Researcher: One tyrosine catches my eye, in a loop of the target where both antibody chains reach it. The target is a DUF1540 domain-containing protein from Lachnospiraceae, and the binder is an antibody Fv. Both chains are numbered sequentially.

Target: MPLLNCTVKNCLYNKDEYCAKGDILVDGRTAKKSEGTSCKSFVERRESASNSCGCGSATPHIQVECKACECTFNKEERCDAEEITIAGRNACKCSDTECGSFSVK

Starting binder: VH: QVQLVQSGAEVKKPGASVKLSCKASGYTFNSAAIHWVRQAPGQSLEWLGWIIPASGYTQYSQKFQDRVTITRDTSARTSYMELSSLRSGDTAVYFCARRRYRGPHRIFSYWGKGTLVTVSS VL: DIQMTQSPDSLAVSLGERATINCKSSQSLLHDDLLKNNLAWYQQKPGQPPKVLIYWASKRASGVPDRFSASGSGTDFTLTISSLQAADVAVYYCHQGRVSPPTFGQGTKVEIK

The two are predicted to dock like this:
């Protein structure tokens, strides 16, 4: 399981640049560059006390399912990198995010 | 053993640009981000930004984002940091640094020796 | 940004005596799930890059002598050198790695009295 760093601070699951979801899905089946990938697990954080999620614990190492088959770290739709970064400033939707560690074959 | 080898000292005039290099060895270049940090004489450390070598993705300190550019050449296993519109306040030692991904992550465990940039008329 | 403030700015201590350096962060550095503080202490000697002494607020890095210890949680942290040696003359920095941008204290210069 990769060490995950997430710079998408406005994601619901972002807790001090770790991910509280426990697993994530990286999409980008046809991507040849990192900007063609996205984190499909992204949920925009909203200001609402009644919508607070009792999300899982943020841990540094998480399971990453990856559809980006052009990435050198993709082994049978799982990421086998030691570290990855999910990037995206001011994301409003999944496509505003990307796997910054994408490494084309 | 991880090594970060930096380019030599530079003397620049105000208004010029400087481009520094940091060559990495002893690990897979694409596997870890390279950070750039500076230290003015007698002052603390100040983070400038980082690059993810695999994709070329960068993030910059908001203070420097208009003047700093971080790049890499994966075949040369080298990161570059360019600072434009130099002024005397930019006189500092510029370090490249790397974090670990096992054990004490989120700290800078590996450092270059630093490159002194002097900005004077 | 998380501001890091150290005290004192400089410290003169006799050989073999205790040196104490304090660091305060503008926001808590405790990660509620990990139960770890993203606080590190670095030692820097003239002409050298910083060297990690302490991580997670209290854990000594490999090869760091037992005379270095650290404690604290949340916003208040302390580095202690229990018996100062000549080799410990340096500038010491606290550093937060909780969120970007990583930020450092202004430094504490430790000298022999």
């Amino acid at each position: 399981m990769p060490l995950l760093n997430c710079t998408v601070k406005n994601c619901l699951y972002n807790k001090d640049e770790y991910c509280a979801k426990g697993d994530i899905l990286v999409d980008g089946r046809t991507a040849k560059k990192s900007e063609g990938t996205s984190c499909k697990s992204f949920v925009e954080r909203r200001e609402s006390a009644s919508n607070s999620c009792g999300c899982g614990s943020a841990t540094p190492h998480i399971q990453v399912e990856c559809k980006a088959c052009e990435c050198t770290f993709n082994k049978e739709e799982r990421c086998d990198a030691e570290e990855i970064t999910i990037a995206g400033r001011n994301a409003c939707k999944c496509s505003d995010t990307e796997c910054g560690s994408f490494s084309v074959k | 053993q991880v090594q970060l080898v930096q380019s030599g000292a530079e003397v620049k005039k105000p208004g010029a640009s400087v481009k520094l290099s940091c060559k990495a060895s002893g690990y897979t270049f694409n596997s870890a981000a390279i950070h750039w940090v500076r230290q003015a004489p007698g002052q603390s450390l100040e983070w400038l930004g980082w690059i993810i070598p695999a994709s070329g993705y960068t993030q910059y300190s908001q203070k420097f984002q208009d003047r700093v550019t971080i790049t890499r050449d994966t075949s040369a296993r080298t990161s570059y940091m360019e600072l434009s519109s130099l002024r005397s306040g930019d006189t500092a030692v510029y370090f490249c640094a790397r974090r670990r991904y096992r054990g004490p992550h989120r700290i800078f465990s590996y450092w270059g020796k630093g490159t002194l940039v002097t900005v004077s008329s | 940004d998380i501001q890091m403030t150290q005290s004192p700015d400089s410290l003169a201590v006799s050989l073999g005596e205790r040196a104490t350096i304090n660091c305060k962060s503008s926001q808590s550095l405790l990660h509620d799930d990990l139960l770890k503080n993203n606080l590190a202490w670095y030692q820097q000697k003239p002409g050298q890059p910083p060297k990690v002494l302490i991580y997670w607020a209290s854990k000594r890095a490999s090869g760091v002598p037992d005379r270095f210890s650290a404690s604290g949680s949340g916003t208040d942290f302390t580095l202690t050198i229990s018996s100062l040696q000549a080799a410990d003359v340096a500038v010491y920095y606290c550093h937060q790695g909780r969120v970007s941008p990583p930020t450092f204290g202004q430094g504490t210069k430790v000298e022999i009295k």

What holds that tyrosine?

Modeller: It is target Y18. In the starting model, heavy-chain H105 and R106 and light-chain H31 and L34 all pack on it. Around it, heavy-chain R102 forms a salt bridge with target E82, and light-chain D33 and R98 pair with target K15 and D16. Structures and verdicts alike are computed here, and no measurement confirms them. A version becomes the current lead only if it is predicted to bind better than the one before.

Researcher: Trial 1 puts two histidines in CDR-H2, heavy-chain W50H and A54H. Does that leave the binder binding the target better or worse than the current lead?

Modeller: Far worse, by prediction, so the starting design remains the lead. W50 packs on target T85, while A54 only grazes S101, F102 and S103. The model gives no trustworthy placement for either histidine. Histidine is smaller than tryptophan and may fill its place poorly, but the two mutations can't be separated.

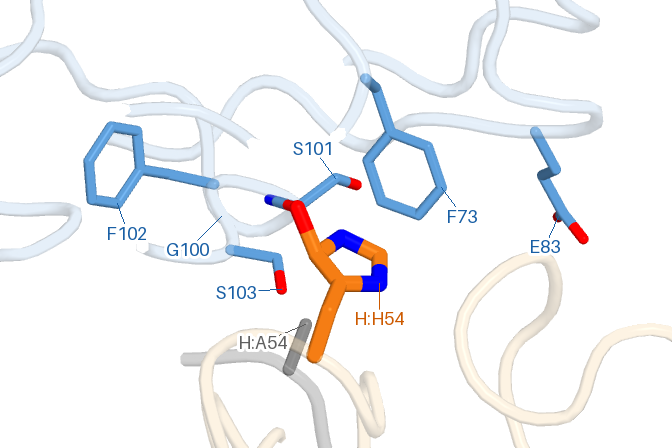
Heavy-chain A54H, with the old side chain in gray, the new one in orange and target residues including G100, S101, F102 and S103 in blue. Only one of the repeated predictions is pictured each time, with dashes for its possible hydrogen bonds; the text follows the consensus of the predictions, so the two can differ.

Researcher: My supervisor wants trial 2 checked: heavy-chain A54L in CDR-H2 with light-chain D32S in CDR-L1. Is this a better binder than the current lead?

Modeller: No, it is predicted to be a poorer one, and it is dropped. A54 has only light contact with target S101, F102 and S103, and D32 has no steady partner. Neither new side chain settles into a reliable position. Leucine's extra bulk may be awkward at 54, though the pair doesn't prove it.

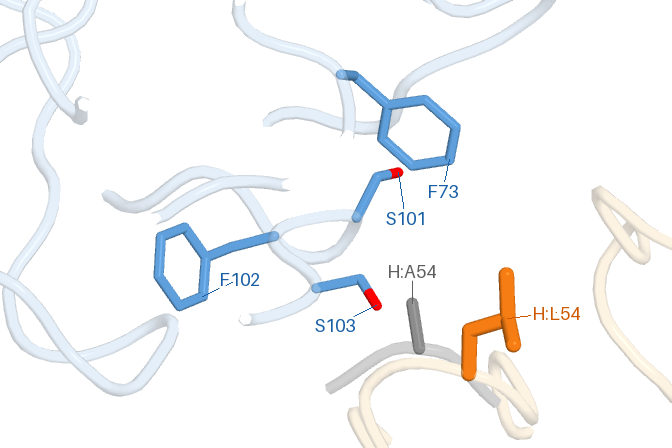
Heavy-chain A54L beside target F73, S101, F102 and S103.

Researcher: Trial 3 stays in CDR-H2 with heavy-chain I52W and S55L. Does it hurt binding?

Modeller: Yes, the predicted harm is large, and the lead doesn't change. I52 packs on target T85 and G100, and the S55 side chain hydrogen-bonds to the backbone of G100. The variant's contacts can't be read with confidence. Leucine can't make a side-chain hydrogen bond, which may be part of the cost.

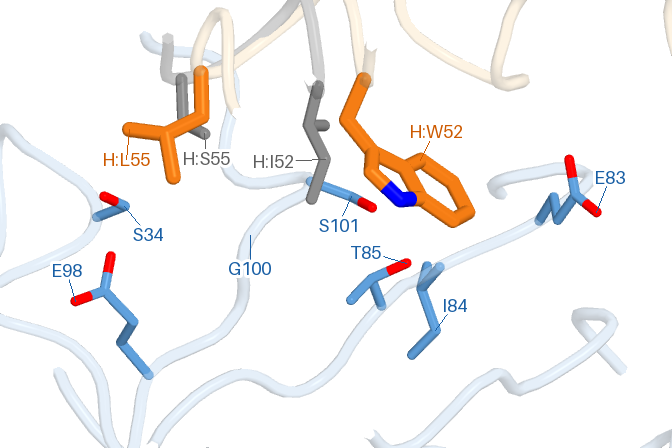
Heavy-chain I52W and S55L near target T85, E98, G100 and S101.

Researcher: Trial 4 keeps S55L but pairs it with heavy-chain A32F in CDR-H1. Could that cost the binder some of its grip?

Modeller: Yes, the grip is expected to loosen greatly, so this version goes no further. A32 merely brushes target E83, whereas S55 holds the backbone of G100. No dependable contacts emerge for F32 or L55. Phenylalanine is much bulkier than alanine and may crowd its spot, but S55L could equally be to blame.

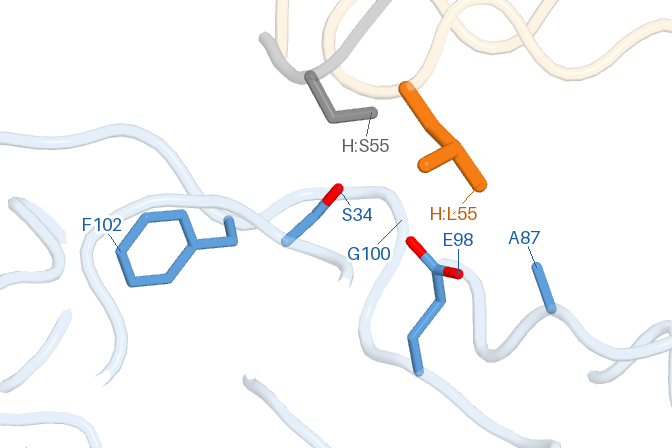
Heavy-chain S55L near target S34, A87, E98, G100 and F102.

Researcher: Trial 5 turns to heavy-chain R102G in CDR-H3, plus light-chain D32S. Better or worse than the current lead?

Modeller: Better, by prediction, and both mutations carry forward. R102 gives up its salt bridge with target E82, but G102 makes a backbone hydrogen bond to E83. S32 hydrogen-bonds to target K15, where D32 had no steady contact. Elsewhere, heavy-chain Y57 and Y101 gain hydrogen bonds to the backbones of G88 and E83, and P104 packs on L3. H105 loses Y18, and D33 loses A58. The new hydrogen bonds may outweigh the lost charge pair, but neither mutation can claim the credit.

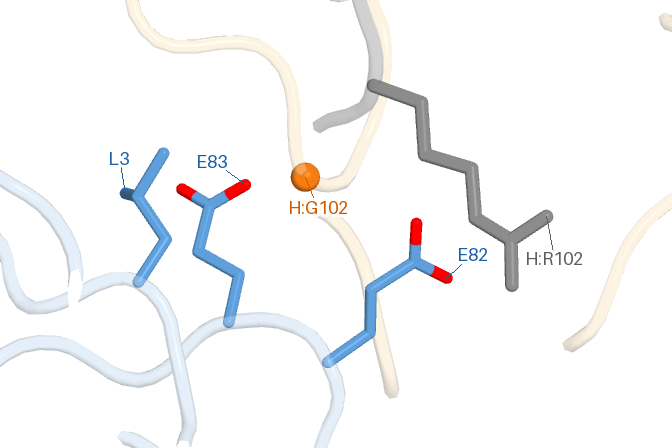
Heavy-chain R102G beside target L3, E82 and E83, with the old binder laid onto the new pose.

Researcher: Trial 6 goes back to CDR-H3 with heavy-chain G102W and R106L. Is that the better binder?

Modeller: No, it is predicted to be a much poorer one, and the current lead stands. G102 bonds to target E83 through its backbone. The R106 side chain reaches N5 and the backbones of D16 and E17, and packs on Y18. The model is unsure where either replacement goes. Leucine can't replace arginine's hydrogen bonds, a likely part of the loss, though W102 may contribute.

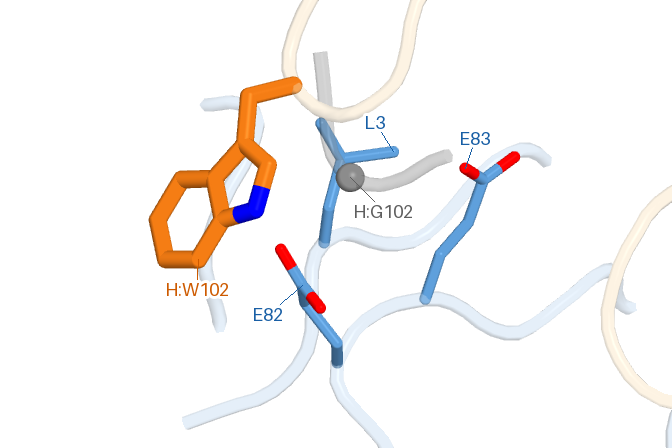
Heavy-chain G102W near target L3, E82 and E83, with the variant laid onto the earlier design's pose.

Researcher: Trial 7 changes both chains, heavy-chain Y101K in CDR-H3 and light-chain D33S in CDR-L1. Does it hurt binding?

Modeller: Yes, severely, according to the prediction, and neither mutation is kept. Y101 packs on target E82 and E83 and hydrogen-bonds to the backbone of E83. D33 forms a salt bridge with K15, packs on S57 and holds the backbone of A58. The variant offers no clear view of K101 or S33. Serine has no charge to offer K15, which may explain some of the damage.

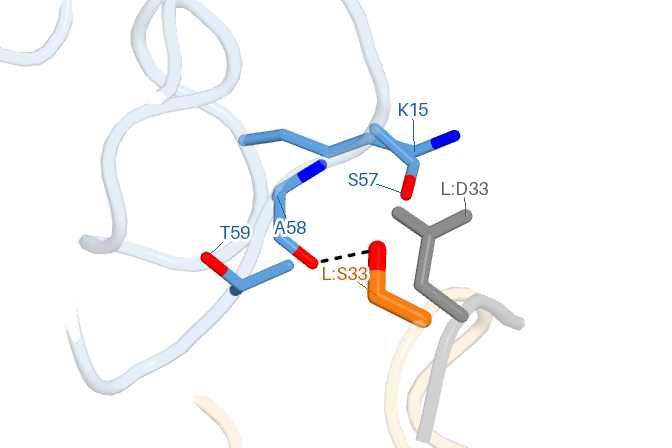
Light-chain D33S near target K15, S57, A58 and T59.

Researcher: Trial 8 tests heavy-chain I52P and Y57D, both in CDR-H2. Could they cost the binder some grip?

Modeller: Yes, a great deal is expected to go, so the lead is unchanged. I52 packs on target T85 and G100. Y57 packs on A87 and E98 and hydrogen-bonds to the backbone of G88. Neither P52 nor D57 has a position worth trusting. A negative aspartate near target E98 could be repelled, but I52P may matter just as much.

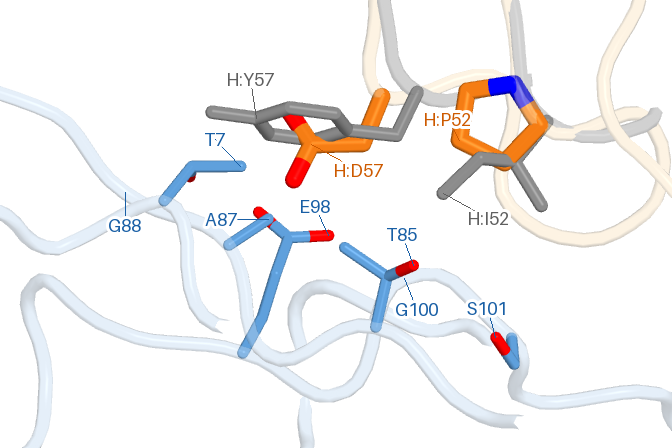
Heavy-chain I52P and Y57D near target T85, A87, G88, E98 and G100, with the variant laid onto the earlier design's pose.

Researcher: Trial 9 combines heavy-chain Y101S in CDR-H3 with light-chain H31N in CDR-L1. Better or worse?

Modeller: Worse, by prediction, and both are left behind. S101 hardly reaches target E82 and E83, where Y101 packs. H31 packs on D16, Y18 and A58 and bonds to the backbone of A58, while N31 keeps only a hydrogen bond to D16. Heavy-chain Y57 and G102 also lose their hydrogen bonds to G88 and E83. A54, P104 and R106 pick up contacts with S101 and Y18, apparently too few to compensate. Serine is probably too small to stand in for tyrosine.

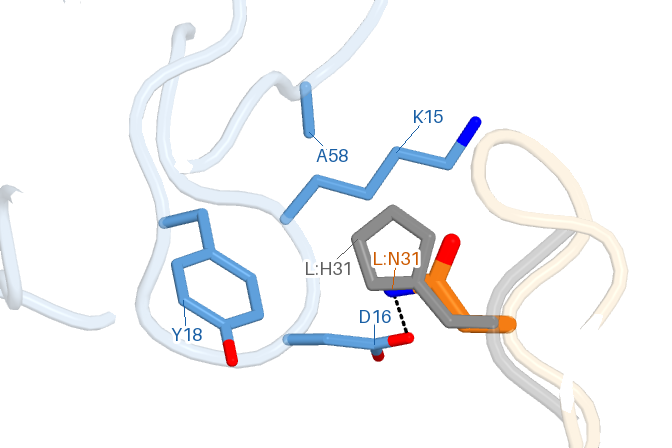
Light-chain H31N near target K15, D16, Y18 and A58.

Researcher: Trial 10 has heavy-chain S55L again, now with G102R, which restores the starting arginine. Is it a better binder than the current lead?

Modeller: No, a far poorer one is predicted, and G102 stays in the lead. S55 packs on target G100 and bonds to its backbone, and G102 has its backbone bond to E83. The contacts of L55 and R102 remain unresolved. Leucine's missing hydrogen bond is again a plausible cost, but this pair can't isolate it.

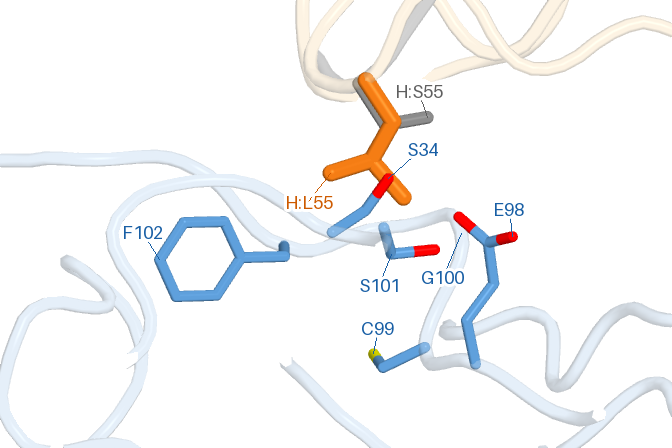
Heavy-chain S55L near target E98, G100, S101 and F102, with the variant laid onto the earlier design's pose.

Researcher: Trial 11 is heavy-chain R106G in CDR-H3 with light-chain V99I in CDR-L3. Does it hurt binding?

Modeller: Yes, badly, on the computed ranking, and the lead holds. R106 links target N5, D16 and E17 and packs on Y18, while V99 packs on D16. The model can't settle either new residue. Glycine has no side chain to make arginine's contacts, so R106G is the likelier culprit, though not a proven one.

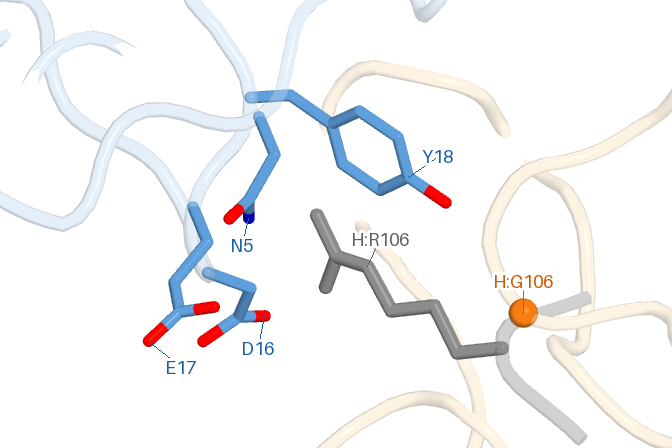
Heavy-chain R106G near target N5, D16, E17 and Y18.

Researcher: Trial 12 is all light chain: L30F in CDR-L1 and S100L in CDR-L3. Could it loosen the grip?

Modeller: Yes, the predicted loss is large, and neither mutation is adopted. L30 just skims target D16. S100 does more, with backbone hydrogen bonds to K9 and E17 and a side-chain one to E17. No firm contacts can be assigned to F30 or L100. Leucine can't supply the side-chain bond, which may matter, but L30F is untested alone.

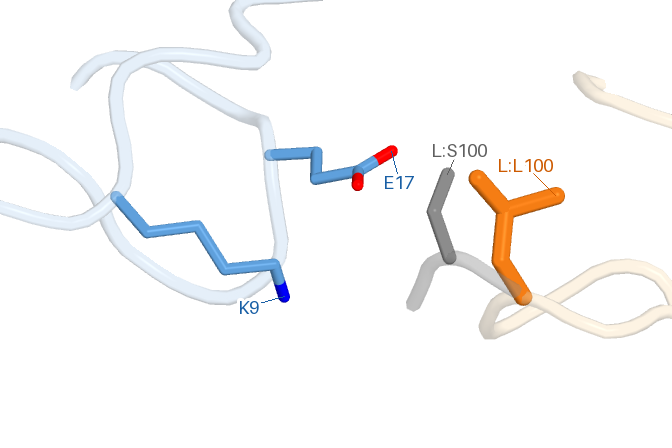
Light-chain S100L beside target K9 and E17.

Researcher: Trial 13 uses positive residues in CDR-H3, heavy-chain Y101R and R106K. Does the binder end up better or worse?

Modeller: Worse, by prediction, so Y101 and R106 remain. R101 packs on target E82 and forms a salt bridge with it, but loses E83. K106 keeps N5 and Y18 and gains a salt bridge with E17, yet gives up the backbones of D16 and E17. Heavy-chain Y57 loses G88 and E98, and G102 loses E83. New contacts from heavy-chain N30 and A54 and light-chain H31 don't rescue it. Charge alone seems a poor substitute for the lost packing and hydrogen bonds.

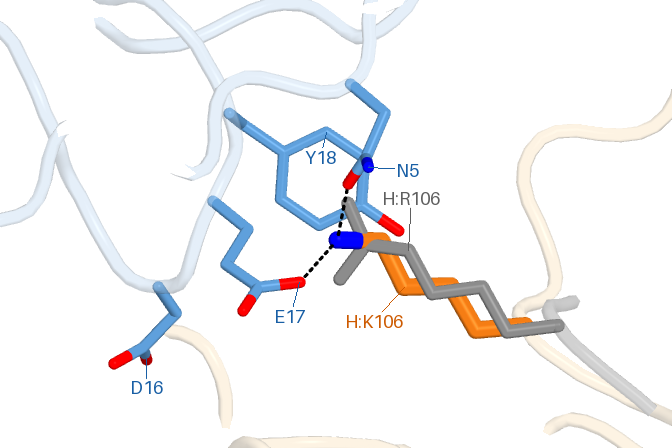
Heavy-chain R106K near target N5, D16, E17 and Y18.

Researcher: For trial 14 my supervisor wants two small changes checked, heavy-chain A32S in CDR-H1 and A54S in CDR-H2. Is this the better binder?

Modeller: Yes, it is predicted to be the better binder, and both serines join the lead. S54 still packs on target S103 and now hydrogen-bonds to the backbones of S101 and F102. S32, like A32, has no steady contact. Heavy-chain Y101 also gains the backbone of E82, and light-chain H31 that of K15, while P104 loses L3 and R106 loses N5. Serine's small polar side chain seems to suit position 54, although the two mutations arrive together.

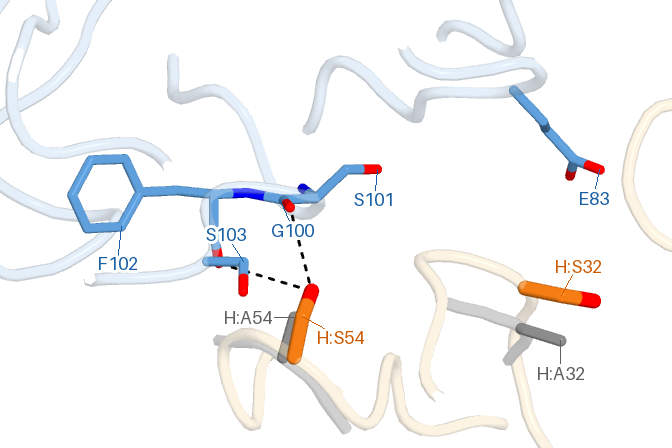
Heavy-chain A32S and A54S near target E83, G100, S101, F102 and S103.

Researcher: Trial 15 is heavy-chain S55T in CDR-H2 with P104I in CDR-H3. Does it hurt binding?

Modeller: Yes, the predicted drop is large, and the lead is kept. S55 packs on target G100 and bonds to its backbone, while P104 lightly touches L3 and Y18. Neither T55 nor I104 can be placed reliably. Threonine keeps the hydroxyl, so its added bulk may be the trouble, unless P104I is responsible.

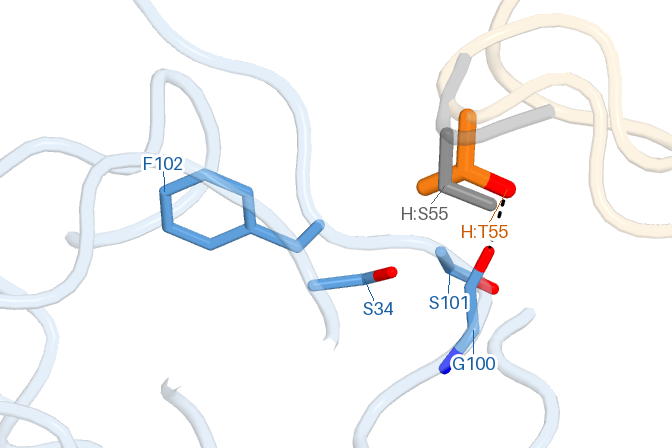
Heavy-chain S55T near target S34, G100, S101 and F102.

Researcher: Trial 16 pairs heavy-chain W50L in CDR-H2 with light-chain D33S in CDR-L1. Could that cost some grip?

Modeller: Yes, the grip is expected to loosen, and both originals stay. In the current lead W50 packs on target T7, but L50 has no steady contact. S33 still packs on S57 and A58 and holds the backbone of A58, but its salt bridge with K15 is gone. Heavy-chain Y57 also loses G88 and E98. The missing charge pair is a reasonable suspect alongside the lost tryptophan.

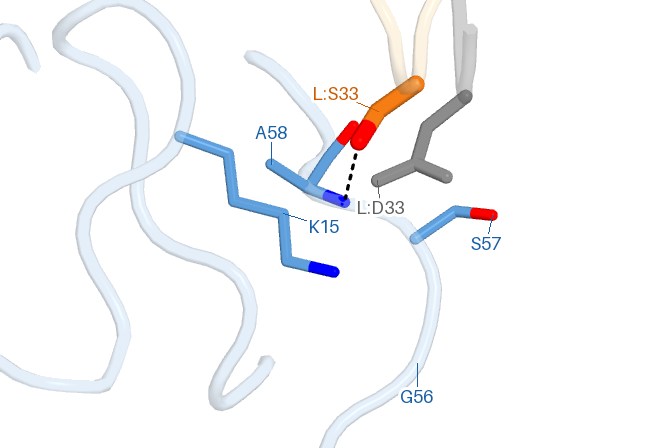
Light-chain D33S near target K15, G56, S57 and A58.

Researcher: Trial 17 is heavy-chain S55N in CDR-H2 with light-chain L34I in CDR-L1. Better or worse than the current lead?

Modeller: Far worse, by prediction, and neither is taken up. N55 turns to target E98, packing on it and hydrogen-bonding to it, and loses G100. Nearby S54 loses S101, F102 and S103. I34 still packs on Y18, T59 and P60, as L34 does. The larger asparagine may disturb this stretch, so suspicion falls on S55N, without proof.

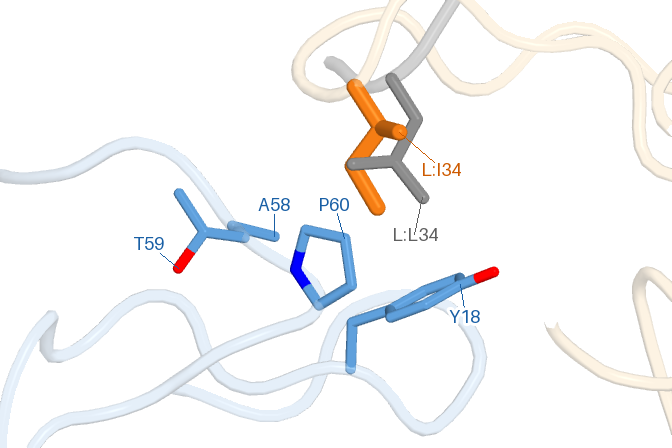
Light-chain L34I near target Y18, A58, T59 and P60.

Researcher: Trial 18 has heavy-chain Y57W in CDR-H2 and light-chain R98S in CDR-L3. Is this version a better binder?

Modeller: Yes, it is predicted to be better, and both mutations enter the lead. W57 packs on target T7, A87, G88 and R89, giving up Y57's contacts with E98 and the backbone of G88. S98 loses the salt bridge with D16 but keeps a hydrogen bond to it. Heavy-chain T58 gains a backbone hydrogen bond to R89. Tryptophan's larger aromatic surface may help, but R98S can't be separated from it.

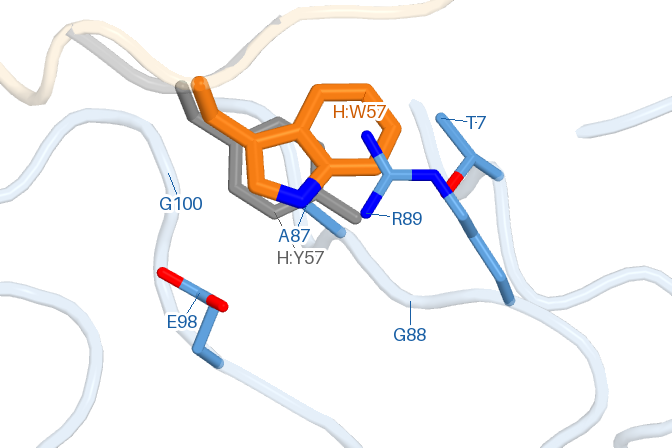
Heavy-chain Y57W near target T7, A87, G88, R89 and E98.

Researcher: Which design is the overall best?

Modeller: The one from trial 18. It carries heavy-chain A32S, A54S, Y57W and R102G, with light-chain D32S and R98S. It is predicted to bind far better than the start, with moderate confidence in its modelled interface.

Final binder: VH: QVQLVQSGAEVKKPGASVKLSCKASGYTFNSSAIHWVRQAPGQSLEWLGWIIPSSGWTQYSQKFQDRVTITRDTSARTSYMELSSLRSGDTAVYFCARRRYGGPHRIFSYWGKGTLVTVSS VL: DIQMTQSPDSLAVSLGERATINCKSSQSLLHSDLLKNNLAWYQQKPGQPPKVLIYWASKRASGVPDRFSASGSGTDFTLTISSLQAADVAVYYCHQGSVSPPTFGQGTKVEIK

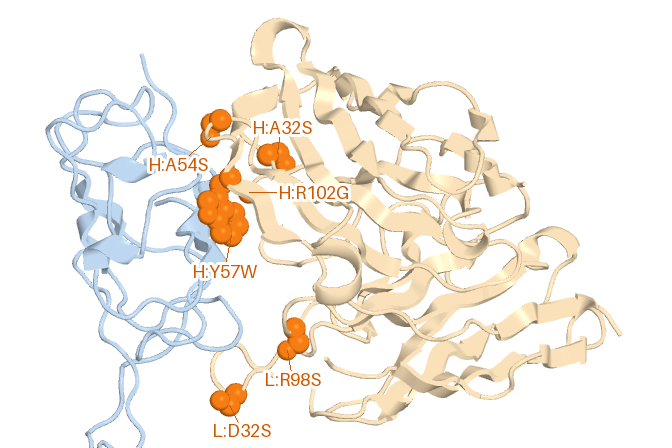
The whole final complex, with the target in pale blue, the binder in pale orange and the side chains that differ from the start as orange spheres.

Researcher: So what does this target want from a binder?

Modeller: The predictions favor small, polar residues where CDR-H2 meets target G100 to S103. Heavy-chain S55 is the clearest case: leucine, threonine and asparagine all come out far worse there, though always with a partner mutation. At 54, serine appears in a better design, while histidine and leucine appear in worse ones.

Beside that patch, the predictions favor broad aromatics. Heavy-chain W50 looks worth keeping, since histidine and leucine both fare worse, and tryptophan at 57 covers T7 and A87 to R89. Aspartate at 57 is best avoided near E98.

In CDR-H3, Y101 packs against E82 and E83, and lysine, serine and arginine all accompany losses. Glycine at 102 is favored over the starting arginine, with the doubt that D32S came with it. R106 should stay: leucine, glycine and even lysine rank lower, so positive charge alone doesn't seem enough beside D16, E17 and Y18.

On the light chain, the predictions favor an acid at D33 to pair with K15, and a small polar S100 facing K9 and E17. L34 gives Y18 a greasy partner. At 98, serine can replace arginine, at least alongside Y57W. Above all, avoid bulk at S55 and trading away hydrogen bonds for charge alone. Most of these mutations were tried in pairs, so single changes would be the sharper test.